Fitting an Antibody to a Helical Face of TraM

A helical surface that mixes hydrocarbon with charge sets a binder two tasks: it must cover the nonpolar side chains, and it must replace the hydrogen bonds that polar groups give up when water leaves. The transcriptional repressor TraM from Bradyrhizobium presents such a surface, with leucine and isoleucine lying among arginine, asparagine and aspartate. The binder here is an antibody Fv. All structures and binding outcomes below are predictions from modeled complexes, and none is measured.

The target sequence is MRQPELERLTIDAIREYRASVALAETARLQRLAAEAGMASCPDRRAELQRTHEHAETEHRARQLVLNSLIDRLGYVPKIPAG

The starting antibody is VH: QVQLQESGPGLVKPSETLSLTCTVSGGSISIDNFYWGWIRQPPGKGLEWIGSIYFAETPYYNPSLKSRVTISVDTSKNQFSLKMNSMTAADTAVYYCARIFFEFLLDEDNKFIKDFDYWGQGTLVTVSS VL: QSALTQPPSVSGAPGQRVAISCTGSSANIGGGSGVHWYQQLPRTAPKLLIYGNNIRSSGVPDRFSGSQSGTSASLVITGLQPEDEADYFCQSYILRRNLFVFGTGTKVTVL

Predicted complex (target, then binder):
Amino acid sequence: MRQPELERLTIDAIREYRASVALAETARLQRLAAEAGMASCPDRRAELQRTHEHAETEHRARQLVLNSLIDRLGYVPKIPAG
Amino acid sequence: QVQLQESGPGLVKPSETLSLTCTVSGGSISIDNFYWGWIRQPPGKGLEWIGSIYFAETPYYNPSLKSRVTISVDTSKNQFSLKMNSMTAADTAVYYCARIFFEFLLDEDNKFIKDFDYWGQGTLVTVSS
Amino acid sequence: QSALTQPPSVSGAPGQRVAISCTGSSANIGGGSGVHWYQQLPRTAPKLLIYGNNIRSSGVPDRFSGSQSGTSASLVITGLQPEDEADYFCQSYILRRNLFVFGTGTKVTVL
């Protein structure tokens, strides 16, 4: 793959990684809040745990893709505003 | 919490092969956001990275040692190993195994992190006749 | 060579400030790869002290701080304590070559 295409894919991967981090943190906080709260039922807590586990799986997958792309590119590209 | 422990002989004869094993406990070696590495330190000297293995599949080696080094993984025993051929007195050192963490930090600088966050105690390997 | 250069030794009296430089090139510092610092107490394994240029590892006191500018990094110890007497190593990663590079090491002596 040529370097301009690799850089573009790497920038896209950084953006996807950033989004996955935000989603995983949101899911983690929602799960912890439900575990501490008396108002949540067992079914709701189980669903929040599955959502958190899925978000962590996606986060890890994006981190692996990003690690591979940055190692191939040889530098961390500047990210356009946004 | 993850713990690492080196094991193997402390004495190796010149020209023979060093074989060390690192046993990982408190976590799985198959976790895909870590490398597992070997580092050595000659007495009174600095640290030298020998090599590492990513995701139990992909080895990476220090170019200065690459011709003599093999790193492998036994996932069923949660262990990774170092073999280094053709040992000489210059290879006398404390050998460490370590976990390498990687992360992309979303701070102002967007830094790529690869650090050695957990180390074994180290084992002295002496090369002598 | 690709090694990161550190002064062989620095010293200070208790309560003073010492700084340890880590000098490299654009290939190993400043290319987006963070610089990490390790403390090695006598006859022990290195311990991660600072990572990502300036982030303290868990349990590391505020008197340790790090920075990076251009092709150099710095570890600063303020309020120097006797227990800070140790060897200190910086470390970076060369992205395209998949190489881990350690600094030459600095012995900190508390007078």

Numbering runs sequentially along each chain. Antibody residues are marked heavy or light, and all others belong to TraM. At the outset, heavy Phe102, Phe104 and Leu106, in the third heavy loop, lie against TraM's helices. Heavy Tyr35 and Lys114 hydrogen-bond to Asn67, while heavy Lys114 and light Tyr93 engage Asp71. Each candidate is made from, and compared with, the best design so far, called the parent sequence.

The first candidate changes heavy phenylalanine 102 to histidine and light glycine 31 to methionine. The prediction flags a loss of affinity. In the parent, heavy Phe102 rests on Gln63, Leu64 and Asn67, while light Gly31 only grazes Tyr75 and Val76. A smaller, more polar ring may cover the leucine poorly, but the candidate cannot be placed reliably on TraM, and neither mutation can be blamed alone.

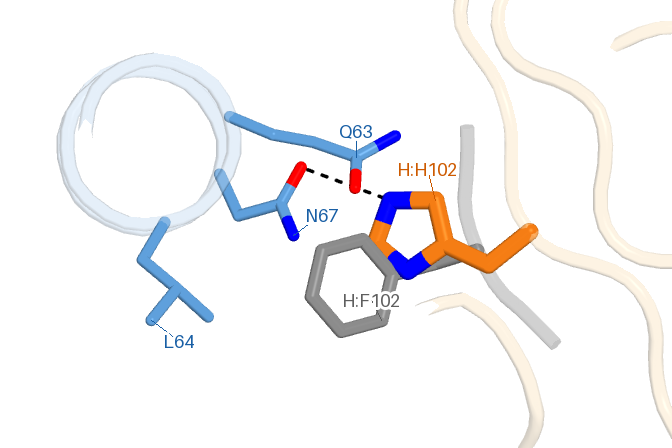
Heavy phenylalanine 102 to histidine, with the old side chain in gray, the new one in orange, and TraM's Gln63, Leu64 and Asn67 in blue. Only one of the repeated predictions is pictured each time, with dashes for its possible hydrogen bonds; the text follows the consensus of the predictions, so the two can differ.

Changing heavy tyrosine 35 to valine together with light tyrosine 93 to arginine gives a large computed loss in affinity. The tyrosines hydrogen-bond to Asn67 and Asp71, respectively. Valine has no hydroxyl to offer, and arginine, although opposite in charge to aspartate, differs from tyrosine in shape and reach. No dependable complex emerges, and the two effects remain entangled.

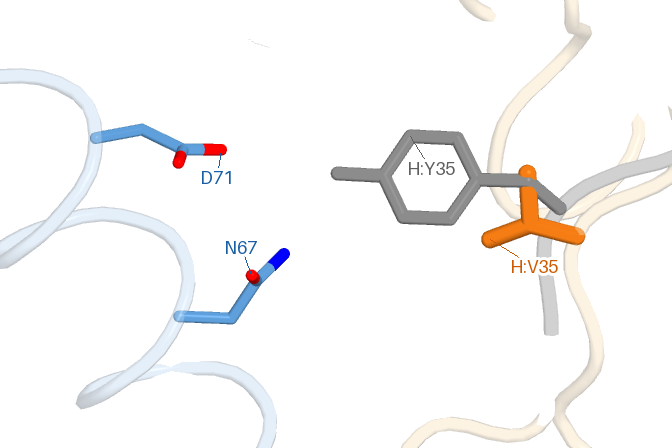
Heavy tyrosine 35 to valine, laid onto the parent's pose, with TraM's Asn67 and Asp71.

Mutating heavy asparagine 110 to threonine yields a binder predicted to grip TraM far less firmly. The asparagine merely brushes Arg18, Val76 and Ile79, so its contacts do not explain the result, and the candidate's position is uncertain. Asparagine tolerates backbone angles that branched threonine disfavors, so it may help shape the loop.

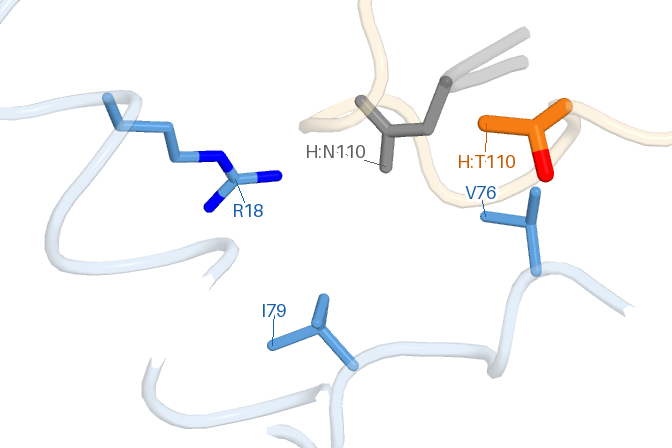
Heavy asparagine 110 to threonine, with TraM's Arg18, Val76 and Ile79.

With heavy phenylalanine 104 changed to leucine and heavy asparagine 110 to proline, the modeled hold loosens greatly. Heavy Phe104 occupies a hydrophobic patch formed by Ile14, Tyr17, Leu66, Ile70 and Val76. Leucine would cover less of it, and proline restricts the backbone. Either could be responsible, and the model settles on no clear arrangement.

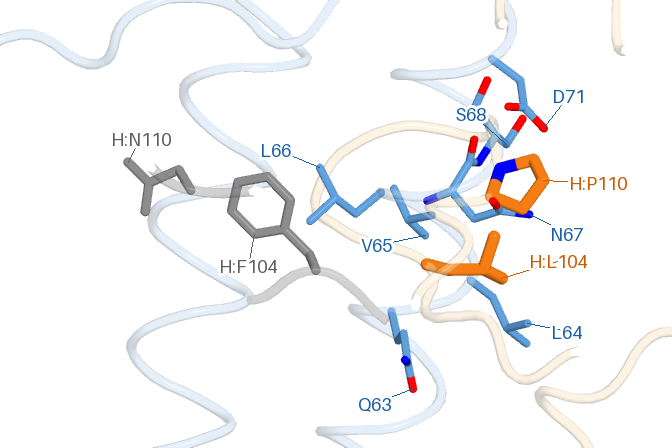
Heavy phenylalanine 104 to leucine and heavy asparagine 110 to proline, laid onto the parent's pose, with TraM residues including Leu66 and Asn67.

Changing light leucine 95 to arginine is expected to make binding weaker. The leucine lies against Ile70, Gly74 and Tyr75, where a helix gives way to a loop. A charge is probably costly to bury on this nonpolar surface, although the candidate's placement is too doubtful to show it.

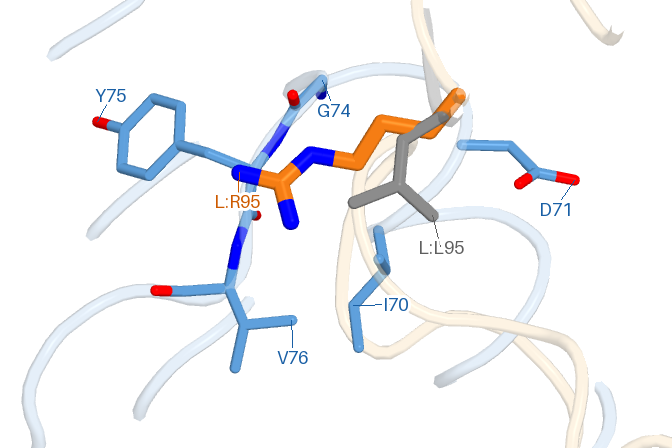
Light leucine 95 to arginine, laid onto the parent's pose, with TraM's Ile70, Gly74 and Tyr75 among the residues drawn.

For heavy asparagine 33 to phenylalanine, the prediction flags a gain in affinity. The asparagine, in the first heavy loop, scarcely reaches Arg60 and Gln63, whereas the ring lies across Arg60, Ala61 and Leu64. Heavy Asp32 loses its salt bridge to Arg60, and light Asn98 gains a hydrogen bond to the backbone of Asp71. Covering leucine and the hydrocarbon stem of arginine appears to be worth more than the lost ion pair. This candidate becomes the parent sequence.

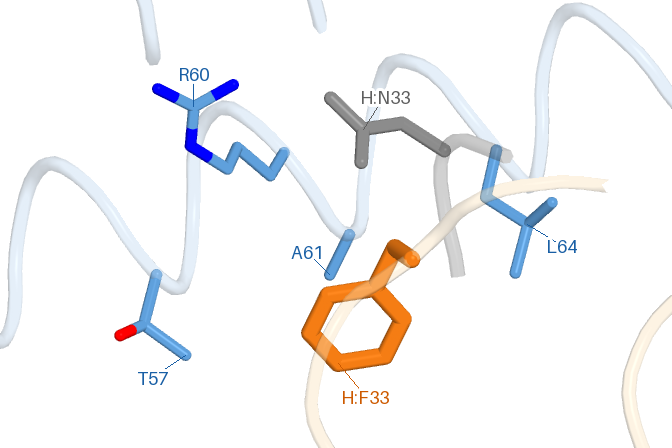
Heavy asparagine 33 to phenylalanine, with the earlier binder laid onto the new pose beside TraM's Thr57, Arg60, Ala61 and Leu64.

Heavy phenylalanine 102 to tryptophan, modeled against TraM, gives a loss in affinity. The larger ring keeps Gln63 and Asn67, trades Ile70 for Leu64, and comes with a backbone hydrogen bond to Gln63. However, heavy Phe33 leaves Ala61 and heavy Tyr35 stops leaning on Asn67, which suggests that the extra bulk disturbs its neighbors. The phenylalanine stays.

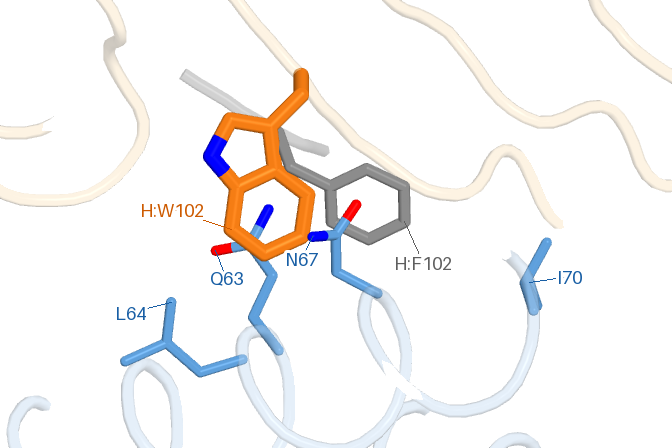
Heavy phenylalanine 102 to tryptophan, with TraM's Gln63, Leu64, Asn67 and Ile70.

Mutating heavy glutamate 108 to proline yields a binder predicted to grip about as firmly as the parent. Neither residue makes lasting contact with TraM, and the only loss is the packing of heavy Tyr35 on Asn67. This part of the loop seems tolerant, but the mutation is not retained.

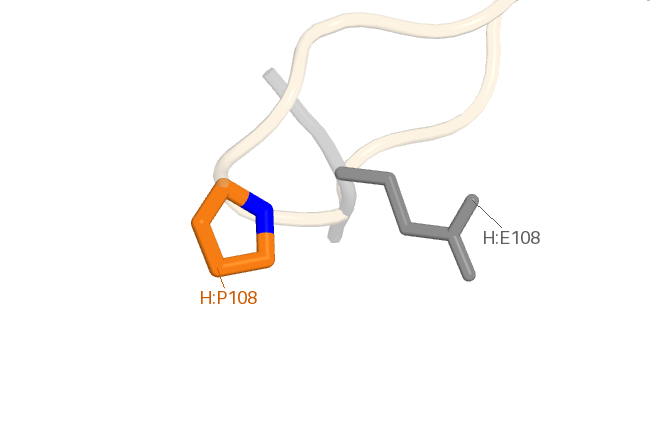
Heavy glutamate 108 to proline, with the parent laid onto the new pose and no TraM residue near enough to draw.

Once light glycine 31 is changed to glutamate, the modeled hold tightens. Neither residue touches TraM consistently, and no contacts change elsewhere, so the interface offers no explanation. An effect on the first light loop's shape, or a distant attraction to TraM's arginines, is conceivable. The glutamate joins the parent sequence.

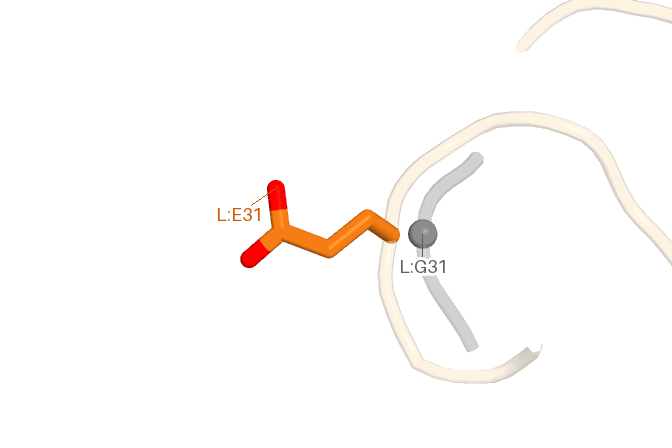
Light glycine 31 to glutamate, with no TraM residue near enough to draw.

Changing heavy phenylalanine 33 to tyrosine and heavy phenylalanine 104 to tryptophan is expected to make binding stronger. Heavy Tyr33 keeps Arg60, Ala61 and Leu64, loses Thr57, and adds a backbone hydrogen bond with Arg60. Heavy Trp104 gives up packing on Ile14 and Tyr17 but covers Leu66, Asn67, Ile70 and Val76, with new hydrogen bonds to Asn67 and, through backbone, Gln63. Heavy Glu57 also bonds to Ser68. An indole, being a broad ring with an NH donor, plausibly suits a hydrophobic patch with a polar rim, but this comparison cannot divide the credit. Both mutations are carried forward.

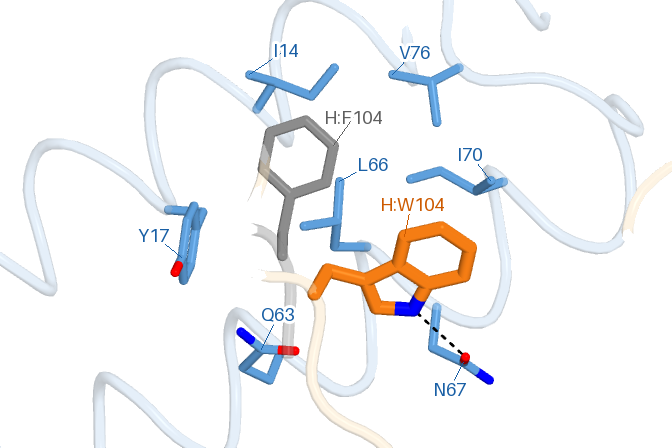
Heavy phenylalanine 104 to tryptophan, with TraM's Ile14, Tyr17, Gln63, Leu66, Asn67, Ile70 and Val76.

The next candidate combines heavy tryptophan 104 to phenylalanine with light asparagine 98 to lysine. The prediction flags a large loss of affinity. The phenylalanine returns to Ile14 and Tyr17 without the tryptophan's hydrogen bonds. Light Lys98 keeps the bond to the backbone of Asp71 and presses against that residue, while heavy Lys114 loses its bond to Asn67. Either mutation might account for the decline.

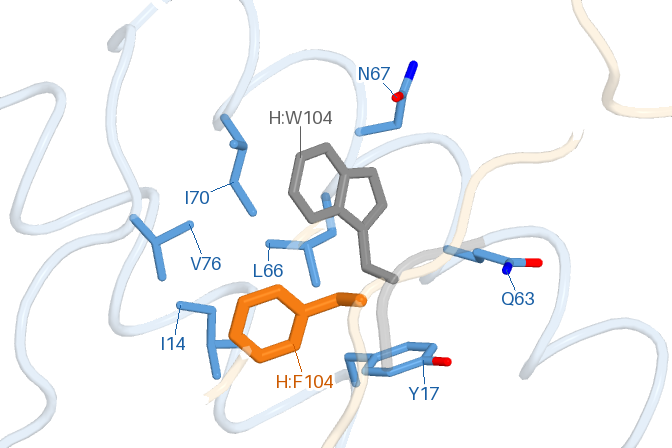
Heavy tryptophan 104 to phenylalanine, with TraM residues including Ile14, Tyr17, Gln63 and Asn67.

Heavy tryptophan 104 to phenylalanine alone gives a computed loss in affinity. The smaller ring retains the backbone bond to Tyr17 but loses the bonds to Gln63 and Asn67 and the contact with Ile70. Heavy Tyr33 and Phe102 also lose their backbone bonds with Arg60. This reversal isolates a benefit of tryptophan, which seems to help seat the antibody along the whole helix.

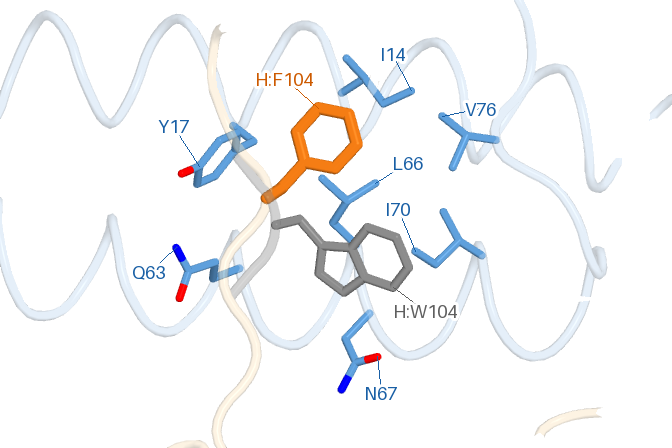
Heavy tryptophan 104 to phenylalanine, with TraM residues including Gln63, Leu66, Asn67 and Ile70.

Light asparagine 98 to lysine alone yields a binder predicted to grip far less firmly. The lysine lies against Asp71 without forming a salt bridge, and the asparagine's hydrogen bond to that residue's backbone disappears. Heavy Trp104 loses its bonds to Gln63 and Asn67, and heavy Glu57 releases Ser68. Since the paired candidate keeps the Asp71 bond and also fares poorly, the likelier trouble is a long cation crowding a site already served by heavy Lys114.

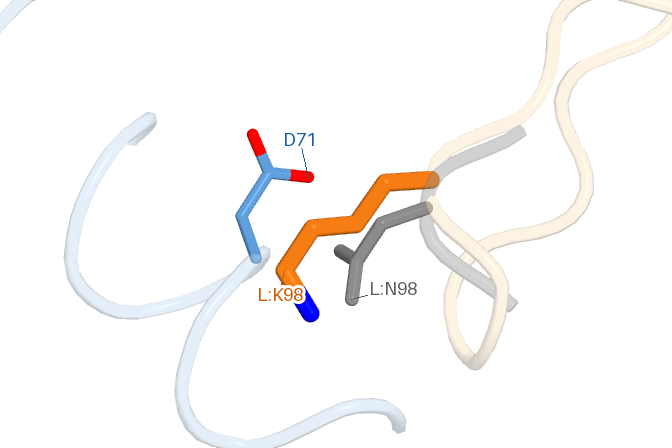
Light asparagine 98 to lysine, with TraM's Asp71.

With heavy phenylalanine 102 changed to arginine, the modeled hold loosens greatly. The parent's ring now covers Arg60, Gln63, Leu64 and Asn67. Arginine would bring positive charge near Arg60 and cover the leucine less well, though no trustworthy complex is available to confirm this. Together with the histidine and tryptophan candidates, the result suggests a preference for a nonpolar ring of moderate size.

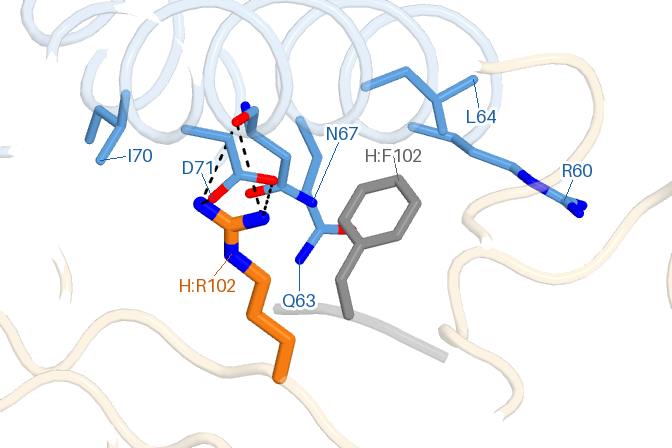
Heavy phenylalanine 102 to arginine, with TraM residues including Arg60, Gln63, Leu64 and Asn67.

Changing heavy phenylalanine 112 to alanine is expected to make binding much weaker. Although this ring touches Asn67 and Ile70 in the starting design, neither it nor the alanine makes persistent contact now. The losses appear elsewhere: heavy Trp104 with Gln63, heavy Leu106 with Leu66, and heavy Glu57 with Ser68. The ring probably braces the third heavy loop from within.

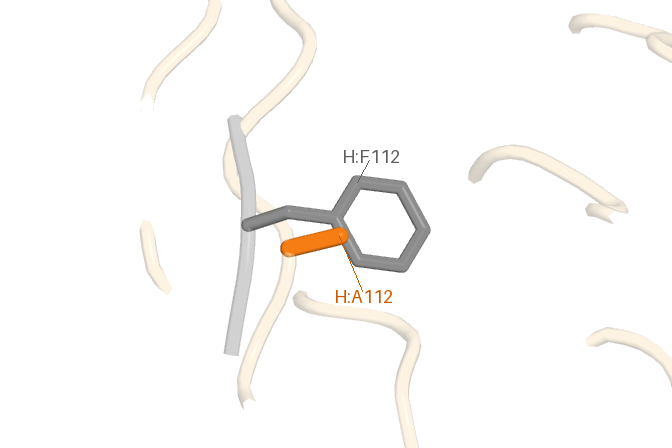
Heavy phenylalanine 112 to alanine, with no TraM residue near enough to draw.

For heavy phenylalanine 102 to tryptophan together with heavy tryptophan 104 to phenylalanine, the prediction flags a large loss of affinity. Swapping the rings preserves composition but alters the fit. Heavy Trp102 leaves Arg60 and reaches Leu66, heavy Phe104 lacks the tryptophan's hydrogen bonds, and heavy Leu106 shifts from Ile14 and Leu66 toward Arg18 and Val21. Each mutation is also unfavorable alone, so the placement of aromatic bulk appears to matter more than its total.

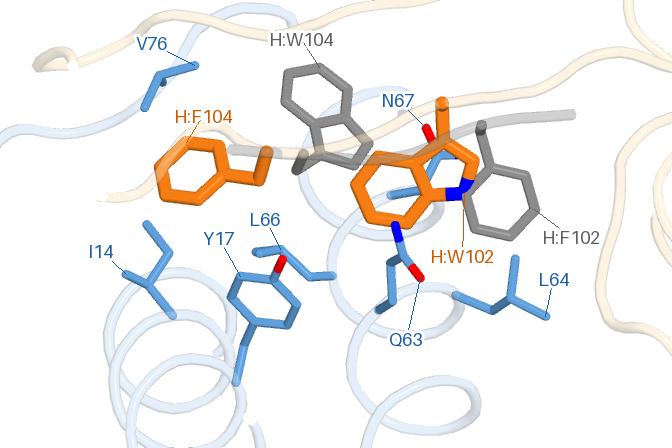
Heavy phenylalanine 102 to tryptophan and heavy tryptophan 104 to phenylalanine, with TraM residues including Gln63, Leu64, Leu66 and Asn67.

The best design overall carries heavy asparagine 33 to tyrosine, heavy phenylalanine 104 to tryptophan and light glycine 31 to glutamate. It is predicted to bind far better than the starting antibody, with moderate confidence in the modeled interface.

Its sequence is VH: QVQLQESGPGLVKPSETLSLTCTVSGGSISIDYFYWGWIRQPPGKGLEWIGSIYFAETPYYNPSLKSRVTISVDTSKNQFSLKMNSMTAADTAVYYCARIFFEWLLDEDNKFIKDFDYWGQGTLVTVSS VL: QSALTQPPSVSGAPGQRVAISCTGSSANIGEGSGVHWYQQLPRTAPKLLIYGNNIRSSGVPDRFSGSQSGTSASLVITGLQPEDEADYFCQSYILRRNLFVFGTGTKVTVL

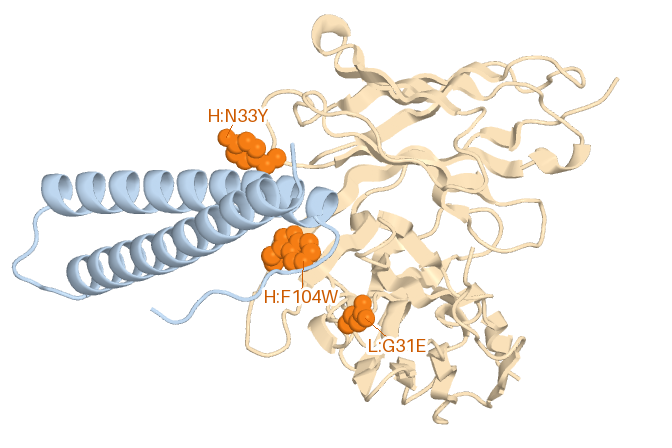
The final complex, with TraM in pale blue, the antibody in pale orange, and side chains that differ from the start as orange spheres.

Against this face of TraM, the predictions favor aromatic rings matched to their sites: tyrosine or phenylalanine at heavy 33 over Arg60, Ala61 and Leu64, phenylalanine at heavy 102 beside Gln63 and Leu64, and tryptophan at heavy 104, where Leu66, Ile70 and Val76 meet Asn67. Leucines at heavy 106 and light 95 cover the nonpolar flanks. Heavy Tyr35 and Lys114 and light Tyr93 and Asn98 supply polar partners for Asn67 and Asp71. The predictions also favor light Glu31 and the retention of heavy Asn110 and Phe112, all of which seem to act largely indirectly. They disfavor positive charge at heavy 102, light 95 or light 98, a larger ring at heavy 102, and a smaller side chain at heavy 104 or heavy 112.